Point mutations in a minibinder against a bacterial eL8/eL30/eS12/Gadd45 domain protein

An arginine on a target helix, faced by a cluster of binder glutamates, was the most distinctive residue of the site. The target was a bacterial protein containing a ribosomal protein eL8/eL30/eS12/Gadd45 domain, and the sequence used may represent a single domain of it. The binder was a helical minibinder of 92 residues. All structures and changes in binding were computed, and none was measured in the lab.

Target sequence: MNEAKIRTLLGLARRARKLAVGASAVEAHLRKQAIYLILLAEDAGANKERKLQNQLTSLQLKCPVIRYANKHDLGEILNHPDVAIIGVLDRHFADGIIMHAHFDGK

Starting binder sequence: SSFLRSFRSHARSIKARYRKISASKKDKKWRKEFRKLFKRFEKALRKFRREYRRQRRAGKGYEDVDNELKDELFELLEELYEEVEALEAAHQ

Here is the predicted structure of the unmutated complex.
């Protein structure tokens, strides 16, 4: 995982207004089929993960889900109090994050 | 390509925001610095376009363009957004 590249892409997505922040915004954009990637904080509660999985199943969506960072770190990136869940609304920014999330420096 | 179109759209938005600030007769030094950053972005975009065209001629596409070129564009666009936001905040 390349943390520096992912932070750049998250900052870009935030500034470009291509993030859904928090469960309510993520749900709204899932219903519009506008989410290309979901980031779930590693310390997000089991209830949030279960609710997300139920939503994806109910909507028959195959949206990728990546566990990333923690609520505090995501909050700092987004200038918000602790953020457990983020939806990425741009295909290209999402592809960039996915690429660097699986990359190990080799 | 949708990537090129998307990045040009972001660039137009940033340019429009920058022009609002520039119209207030700000320090010429930071205008020169912003223009240099924008030129670096345009150069990177041209590099991407050339590589994309080469891939397309080989029967390939966006997924085959060198990730370093994509990352350079992501980084420069983030810098452009950050810079224009900082300039807007200084003019409140």
């Amino acid at each position: 995982m390349n943390e520096a590249k992912i932070r750049t892409l998250l900052g870009l997505a935030r500034r470009a207004r291509k993030l859904a922040v928090g469960a309510s915004a993520v749900e709204a954009h899932l219903r519009k089929q506008a989410i290309y990637l979901i980031l779930l904080a590693e310390d997000a509660g089991a209830n949030k993960e279960r609710k997300l999985q139920n939503q994806l199943t109910s909507l028959q969506l195959k949206c990728p889900v990546i566990r990333y960072a923690n609520k505090h770190d995501l909050g700092e990136i987004l200038n918000h109090p602790d953020v457990a869940i983020i939806g990425v609304l741009d295909r290209h920014f999402a592809d960039g994050i996915i690429m660097h999330a699986h990359f190990d420096g080799k | 390509s949708s990537f090129l179109r998307s990045f040009r759209s972001h660039a137009r938005s940033i340019k429009a925001r920058y022009r609002k600030i520039s119209a207030s007769k700000k320090d010429k030094k930071w205008r020169k610095e912003f223009r240099k950053l924008f030129k670096r972005f345009e150069k990177a975009l041209r590099k991407f376009r050339r590589e994309y065209r080469r891939q397309r001629r080989a029967g390939k596409g966006y997924e085959d363009v060198d990730n370093e070129l994509k990352d350079e564009l992501f980084e420069l666009l983030e810098e452009l957004y950050e810079e224009v936001e900082a300039l807007e905040a200084a003019h409140q």

In the starting model, that arginine, target R15, formed salt bridges with binder E78, E82 and E85, all on helix 3. The same binder helix laid F74, L77 and Y81 over a nonpolar patch centred on target L12, and brought N67, D71 and E75 up to target M99, H100 and K5. Binder helix 1 met target H92 through S2 and F3, and target F93 through F7 and H10. Each variant carried one mutation in the binder and was compared with the parent, meaning the best design up to that point.

Variant 1. Mutating G to D at position 61 left predicted binding about the same. This position lay in a binder loop, and neither the glycine nor the aspartate made lasting contact with the target. The loop apparently tolerated a charged side chain and the loss of glycine's backbone freedom, but the interface gained nothing. The starting design remained the parent.

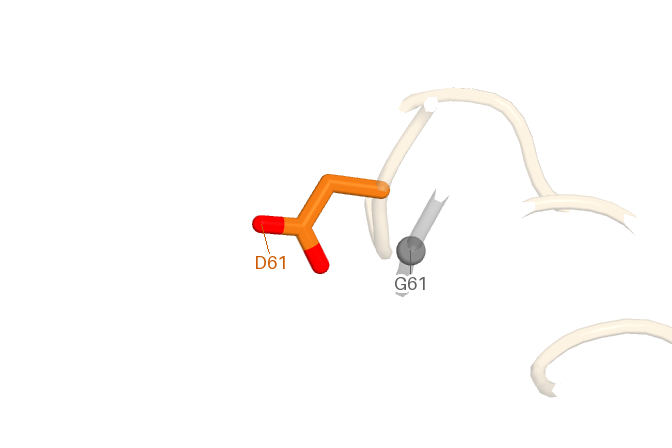
G to D at binder position 61, with the old residue in gray and the new one in orange; target residues, blue in the close-ups, are too distant to appear here. These views use one predicted model apiece and draw its polar contacts as dashes; a bond that most other predictions lack is treated as absent in the text.

Variant 2. The change from D to E at position 71, in helix 3, gave a much poorer predicted binder. D71 had rested against target K5 and hydrogen-bonded to target H100. E71 kept the hydrogen bond, pressed against H100 and formed a salt bridge with K5, while binder H10 gained a contact with target K18. These contacts looked favorable and did not explain the result. The extra methylene may have shifted how the binder sat on the target, and the mutation was dropped.

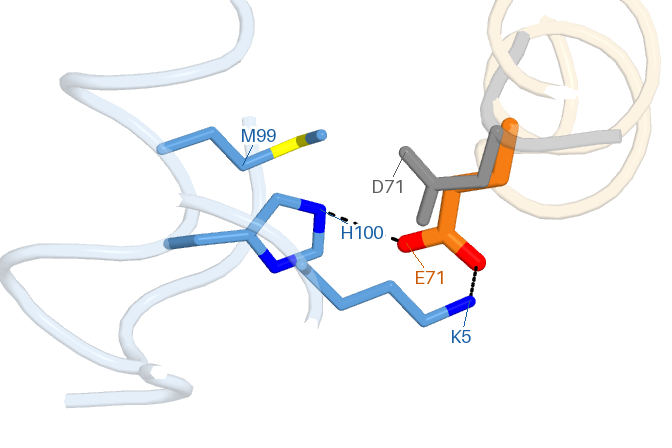
D to E at binder position 71, shown with target K5, M99 and H100.

Variant 3. With F to M at position 3, the design was a far poorer predicted binder. F3, near the start of helix 1, had lain against the ring of target H92. With methionine there, the binder could not be placed reliably on the target, so no new contacts could be assigned. A flexible chain probably offered the histidine a less well-defined surface than the flat phenyl ring had. F3 was retained.

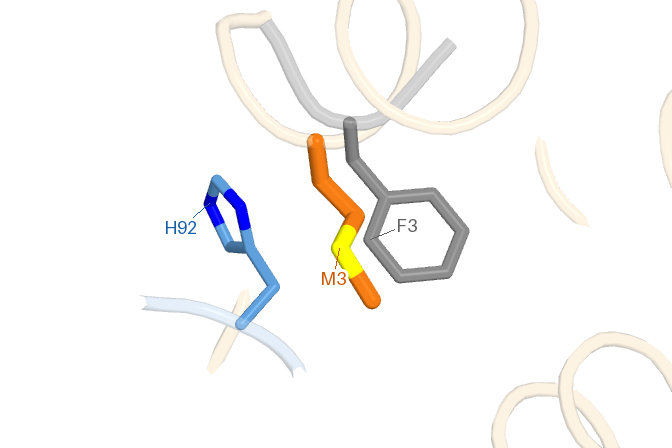
F to M at binder position 3, next to target H92.

Variant 4. A much poorer predicted binder resulted from H to Y at position 10. In the parent, this helix 1 histidine was in contact with target F93, whereas the tyrosine variant had no dependable bound arrangement. Tyrosine is also aromatic, but it is longer and lacks the ring nitrogens that let histidine donate and accept hydrogen bonds. The space beside F93 may have suited only the smaller ring, and the parent was kept.

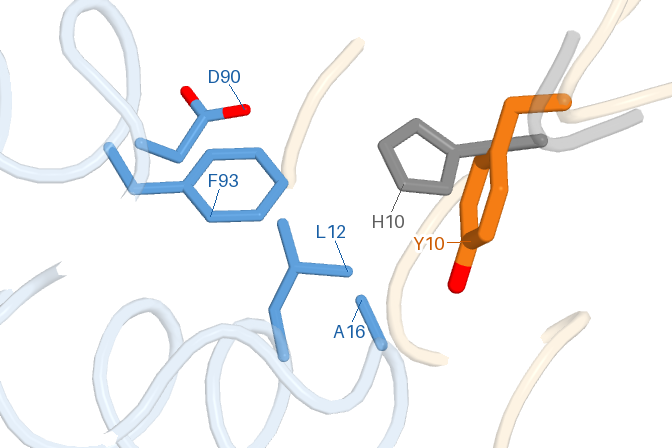
H to Y at binder position 10, with the variant overlaid on the parent's pose and target L12, A16, D90 and F93 drawn.

Variant 5. Mutating F to W at position 7, also in helix 1, produced a far poorer predicted binder. F7 had made a ring-to-ring contact with target F93. With W7, the position of the binder on the target became uncertain. The larger indole may have crowded the region where binder helices 1 and 3 both approached F93. This mutation was not carried forward.

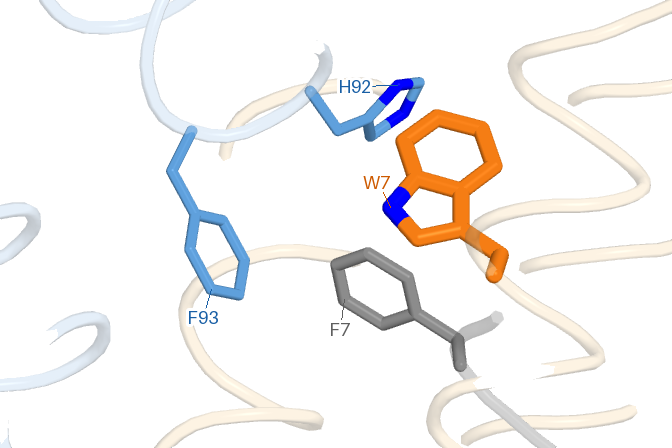
F to W at binder position 7, shown with target H92 and F93.

Variant 6. The variant with F to Y at position 3 was a much poorer predicted binder than the parent. It preserved the aromatic ring that had met target H92 and added only a hydroxyl, yet no convincing complex was obtained. The added length or polarity at the ring tip may have been hard to accommodate. Taken with variant 3, this suggested that neither hydrophobicity nor aromaticity alone could stand in for F3, which stayed in place.

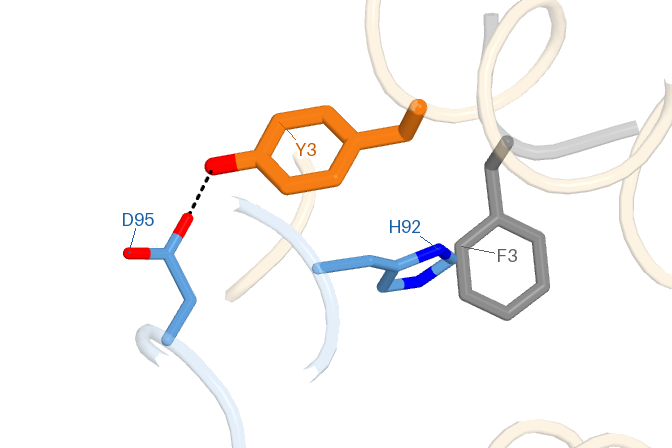
F to Y at binder position 3, shown with target H92 and D95.

Variant 7. Changing L to A at position 77 made the design a far poorer predicted binder. L77, in helix 3, had covered target L12 together with binder F74 and Y81. The alanine variant did not settle into a reliable binding position. Alanine favors helices, so the likelier cause was the loss of nonpolar bulk, which would have left a gap in the middle of the hydrophobic interface. The parent was unchanged.

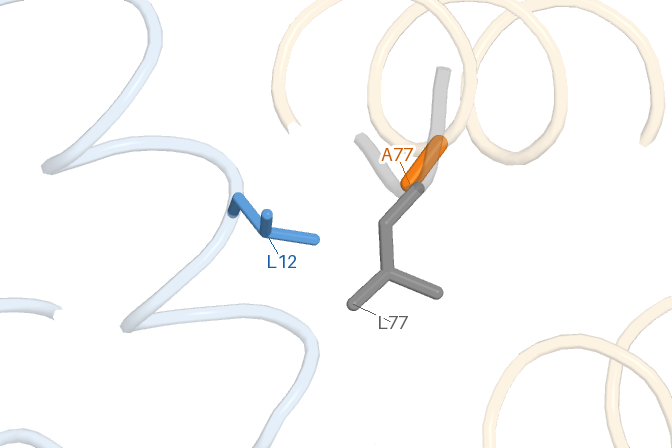
L to A at binder position 77, opposite target L12.

Variant 8. The mutation D to R at position 71 also yielded a much poorer predicted binder. It replaced the short acidic side chain that had touched target K5 and hydrogen-bonded to target H100, and the resulting complex was too uncertain to interpret. A positive charge would be expected to repel K5. Charge could not be the whole explanation at this position, however, because glutamate had also fared badly. Both results fitted a preference for a short side chain, and D71 was kept.

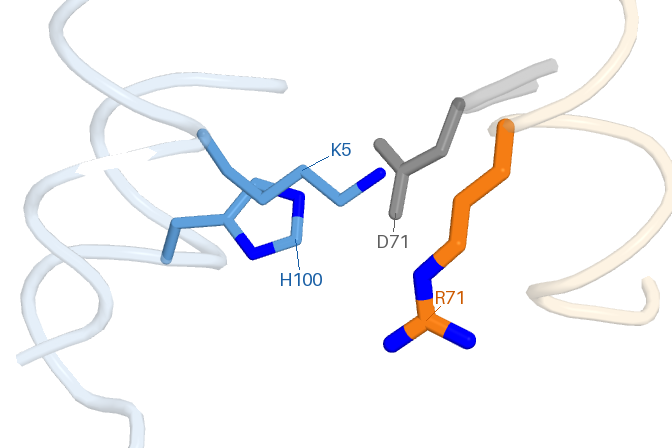
D to R at binder position 71, shown with target K5 and H100.

Variant 9. With L to Y at position 77, the binder was again a far poorer predicted one. The leucine contact with target L12 gave way to a model with no trustworthy placement of the binder. Tyrosine is larger and more rigid than leucine and carries a polar tip, so it probably fitted badly against this nonpolar patch. Since both shrinking and enlarging the residue had been costly, the position appeared to call for something close to leucine in size and shape. L77 was retained.

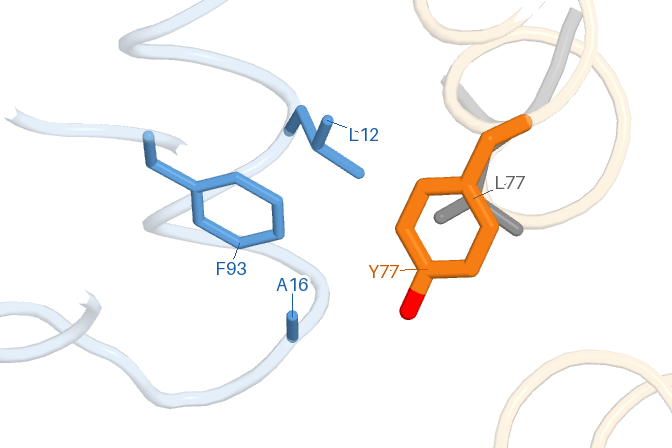
L to Y at binder position 77, with the variant overlaid on the parent's pose and target L12, A16 and F93 drawn.

Variant 10. Mutating F to D at position 3 gave a poorer predicted binder, although the decline was smaller than with methionine or tyrosine. D3 stayed in contact with target H92, as F3 had, and added a hydrogen bond to it. Binder S6 also gained a hydrogen bond to H92. These polar interactions may have partly made up for the lost ring, as histidine can engage both aromatic and acidic partners. Phenylalanine was still preferred, and the parent stood.

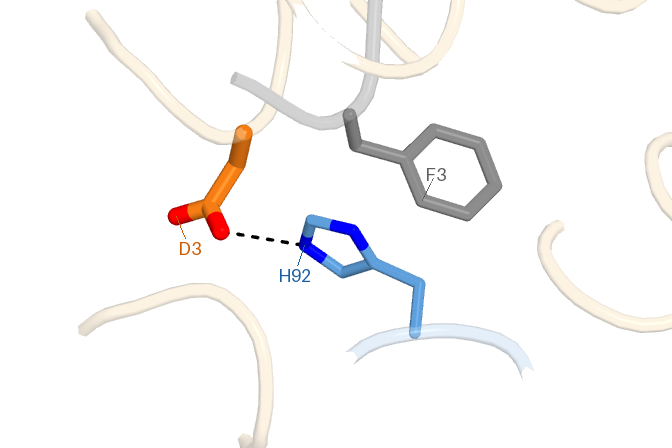
F to D at binder position 3, next to target H92.

Variant 11. A far poorer predicted binder came from Y to D at position 81. Y81, in helix 3, had spread across target L12, R15 and A16. D81 held no consistent contact with the target, and the binder adopted a different pose. Although an acid might seem a natural partner for R15, aspartate was probably too short and polar to cover the adjoining nonpolar surface. The mutation was discarded.

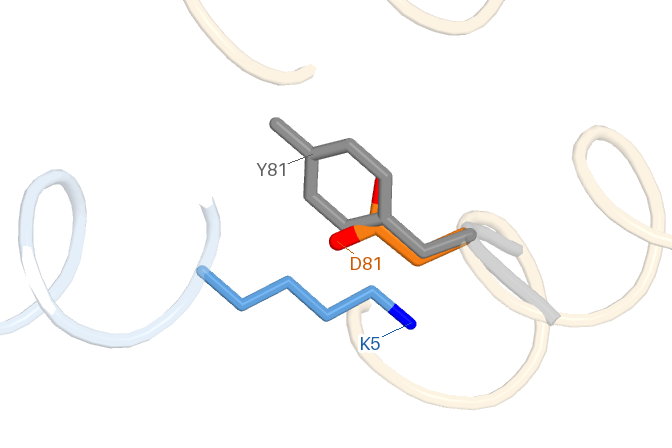
Y to D at binder position 81, with the parent binder overlaid on the new pose and target K5 drawn.

Variant 12. The change from E to Q at position 75 gave neither a better nor a poorer predicted binder to any clear degree. E75, in helix 3, had formed a salt bridge with target K5, and the neutral Q75 instead hydrogen-bonded to target T8. One polar interaction apparently substituted for the other, which suggested that the negative charge was dispensable here. With no clear gain, E75 was kept.

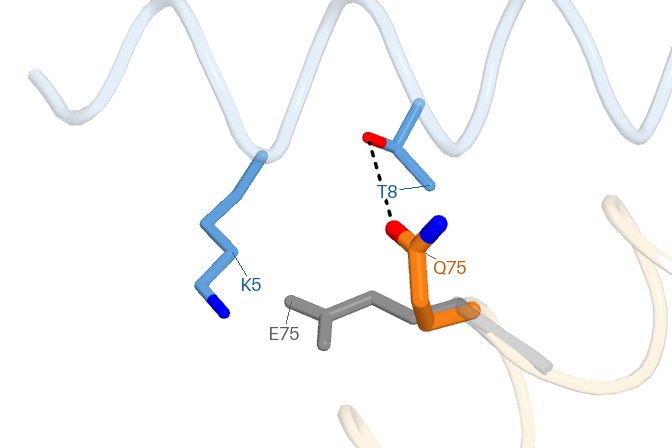
E to Q at binder position 75, shown with target K5 and T8.

Variant 13. Mutating S to Y at position 6 led to a much poorer predicted binder. The serine, in helix 1, had only grazed D90 in a target loop. With tyrosine, no well-defined complex was predicted. The slight contact made by S6 evidently did not mean there was room to spare, and the large ring may have held helix 1 away from the target. The starting design was still the parent.

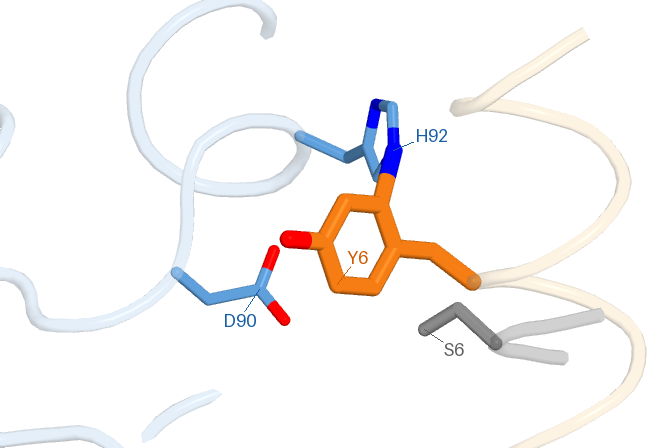
S to Y at binder position 6, shown with target D90 and H92.

Variant 14. The variant with F to M at position 7 was a better predicted binder. F7 had contacted target F93, but M7 made no persistent contact with the target. On helix 3, binder E78 gained a close contact with the side chain of target R15. The benefit therefore seemed indirect, and the contacts alone did not establish its cause. Given the result with tryptophan, a slimmer, more flexible side chain may have relieved crowding and let the helices seat more comfortably. This variant became the parent.

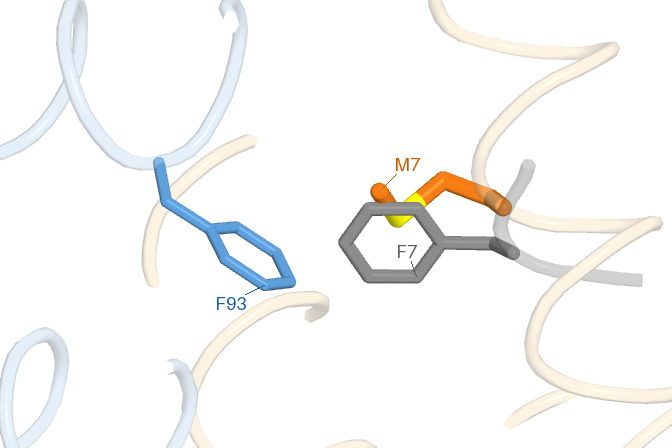
F to M at binder position 7, shown with target F93.

Variant 15. Introducing K to M at position 70 gave a far poorer predicted binder than the M7 parent. K70, in helix 3, had made no regular target contact, and M70 only brushed target M99. Elsewhere, binder S2 lost its hydrogen bond to target H92, and binder E78 lost its close contact with target R15. These distant losses suggested a small shift across the interface, perhaps because the lysine had helped organize the binder itself. K70 was retained.

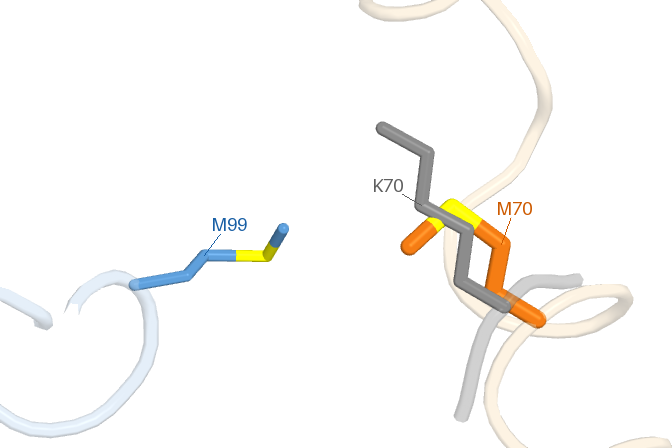
K to M at binder position 70, near target M99.

Variant 16. With Y to R at position 81, the design was a much poorer predicted binder. The tyrosine had covered target L12, R15 and A16, whereas the arginine variant could not be positioned with any certainty. Repulsion from R15 may have contributed. Because the oppositely charged aspartate had also been very unfavorable, the common factor was more likely the replacement of a broad aromatic surface with a charged group. The parent was kept.

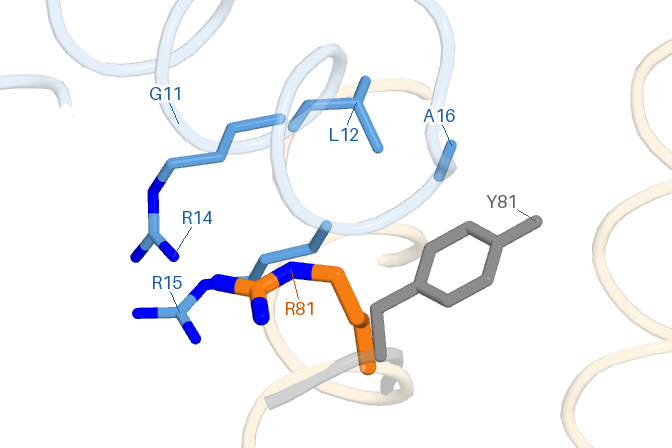
Y to R at binder position 81, with the variant overlaid on the parent's pose and target G11, L12, R14, R15 and A16 drawn.

Variant 17. Mutating E to D at position 82, in helix 3, produced a better predicted binder. E82 had both leaned against target R15 and formed a salt bridge with it, and D82 kept only the salt bridge. Binder E78 gained contact with target T8 while giving up its contacts with target L12 and R15, including its own salt bridge. The shorter acid may have held the arginine in a more favorable position with less crowding among the carboxylates, though the contacts did not settle this. The mutation was carried forward alongside M7.

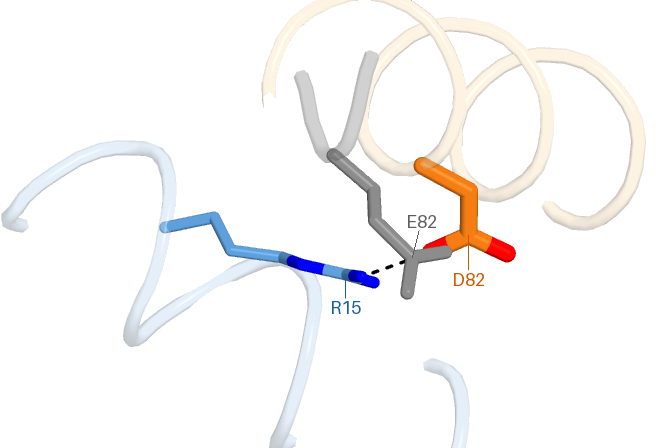
E to D at binder position 82, opposite target R15.

The best design overall was variant 17, which combined F to M at position 7 with E to D at position 82. It was a far better predicted binder than the starting design, and its interface was modelled with confidence.

Final binder sequence: SSFLRSMRSHARSIKARYRKISASKKDKKWRKEFRKLFKRFEKALRKFRREYRRQRRAGKGYEDVDNELKDELFELLEELYDEVEALEAAHQ

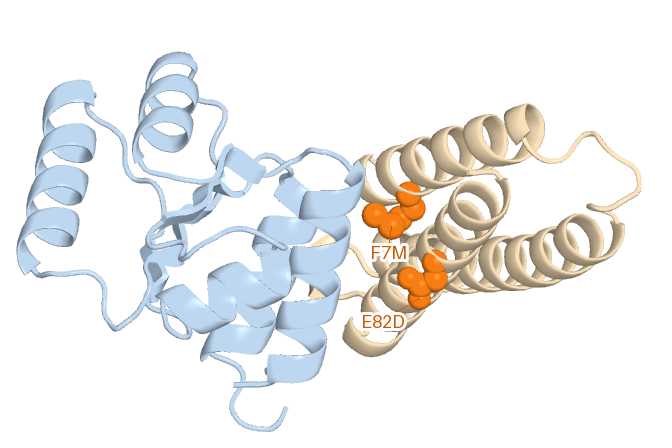
The final complex, with the target in pale blue, the binder in pale orange and the side chains that differ from the starting design as orange spheres.

Overall, the predictions favored a closely fitted nonpolar centre bordered by polar contacts. In the final model, binder F74, L77 and Y81 covered target L12, with F74 also reaching L9 and F93, L77 reaching F93, and Y81 extending over R15 and A16. Position 77 favored a medium aliphatic side chain, and position 81 favored the aromatic ring over either charge. F74 was never varied, so its importance rested on its contacts alone. On binder helix 1, the preferred residues were phenylalanine at position 3 against target H92, the compact histidine at position 10, which touched target F93 and hydrogen-bonded to target D90, a small serine at position 6 and a flexible methionine at position 7.

At the borders, the predictions favored short acids: D71 between target K5 and H100, and D82 paired with target R15, which also kept its salt bridge to binder E85. Position 75 accepted either an acid or an amide, and loop position 61 tolerated aspartate without benefit. The changes to avoid were larger rings at positions 3, 6, 7, 10 and 77, methionine or aspartate in place of F3, a cavity at 77, longer side chains at 71, a charge at 81 and methionine in place of K70. For this target, the models favored side chains of the right size and shape over those that simply added contacts.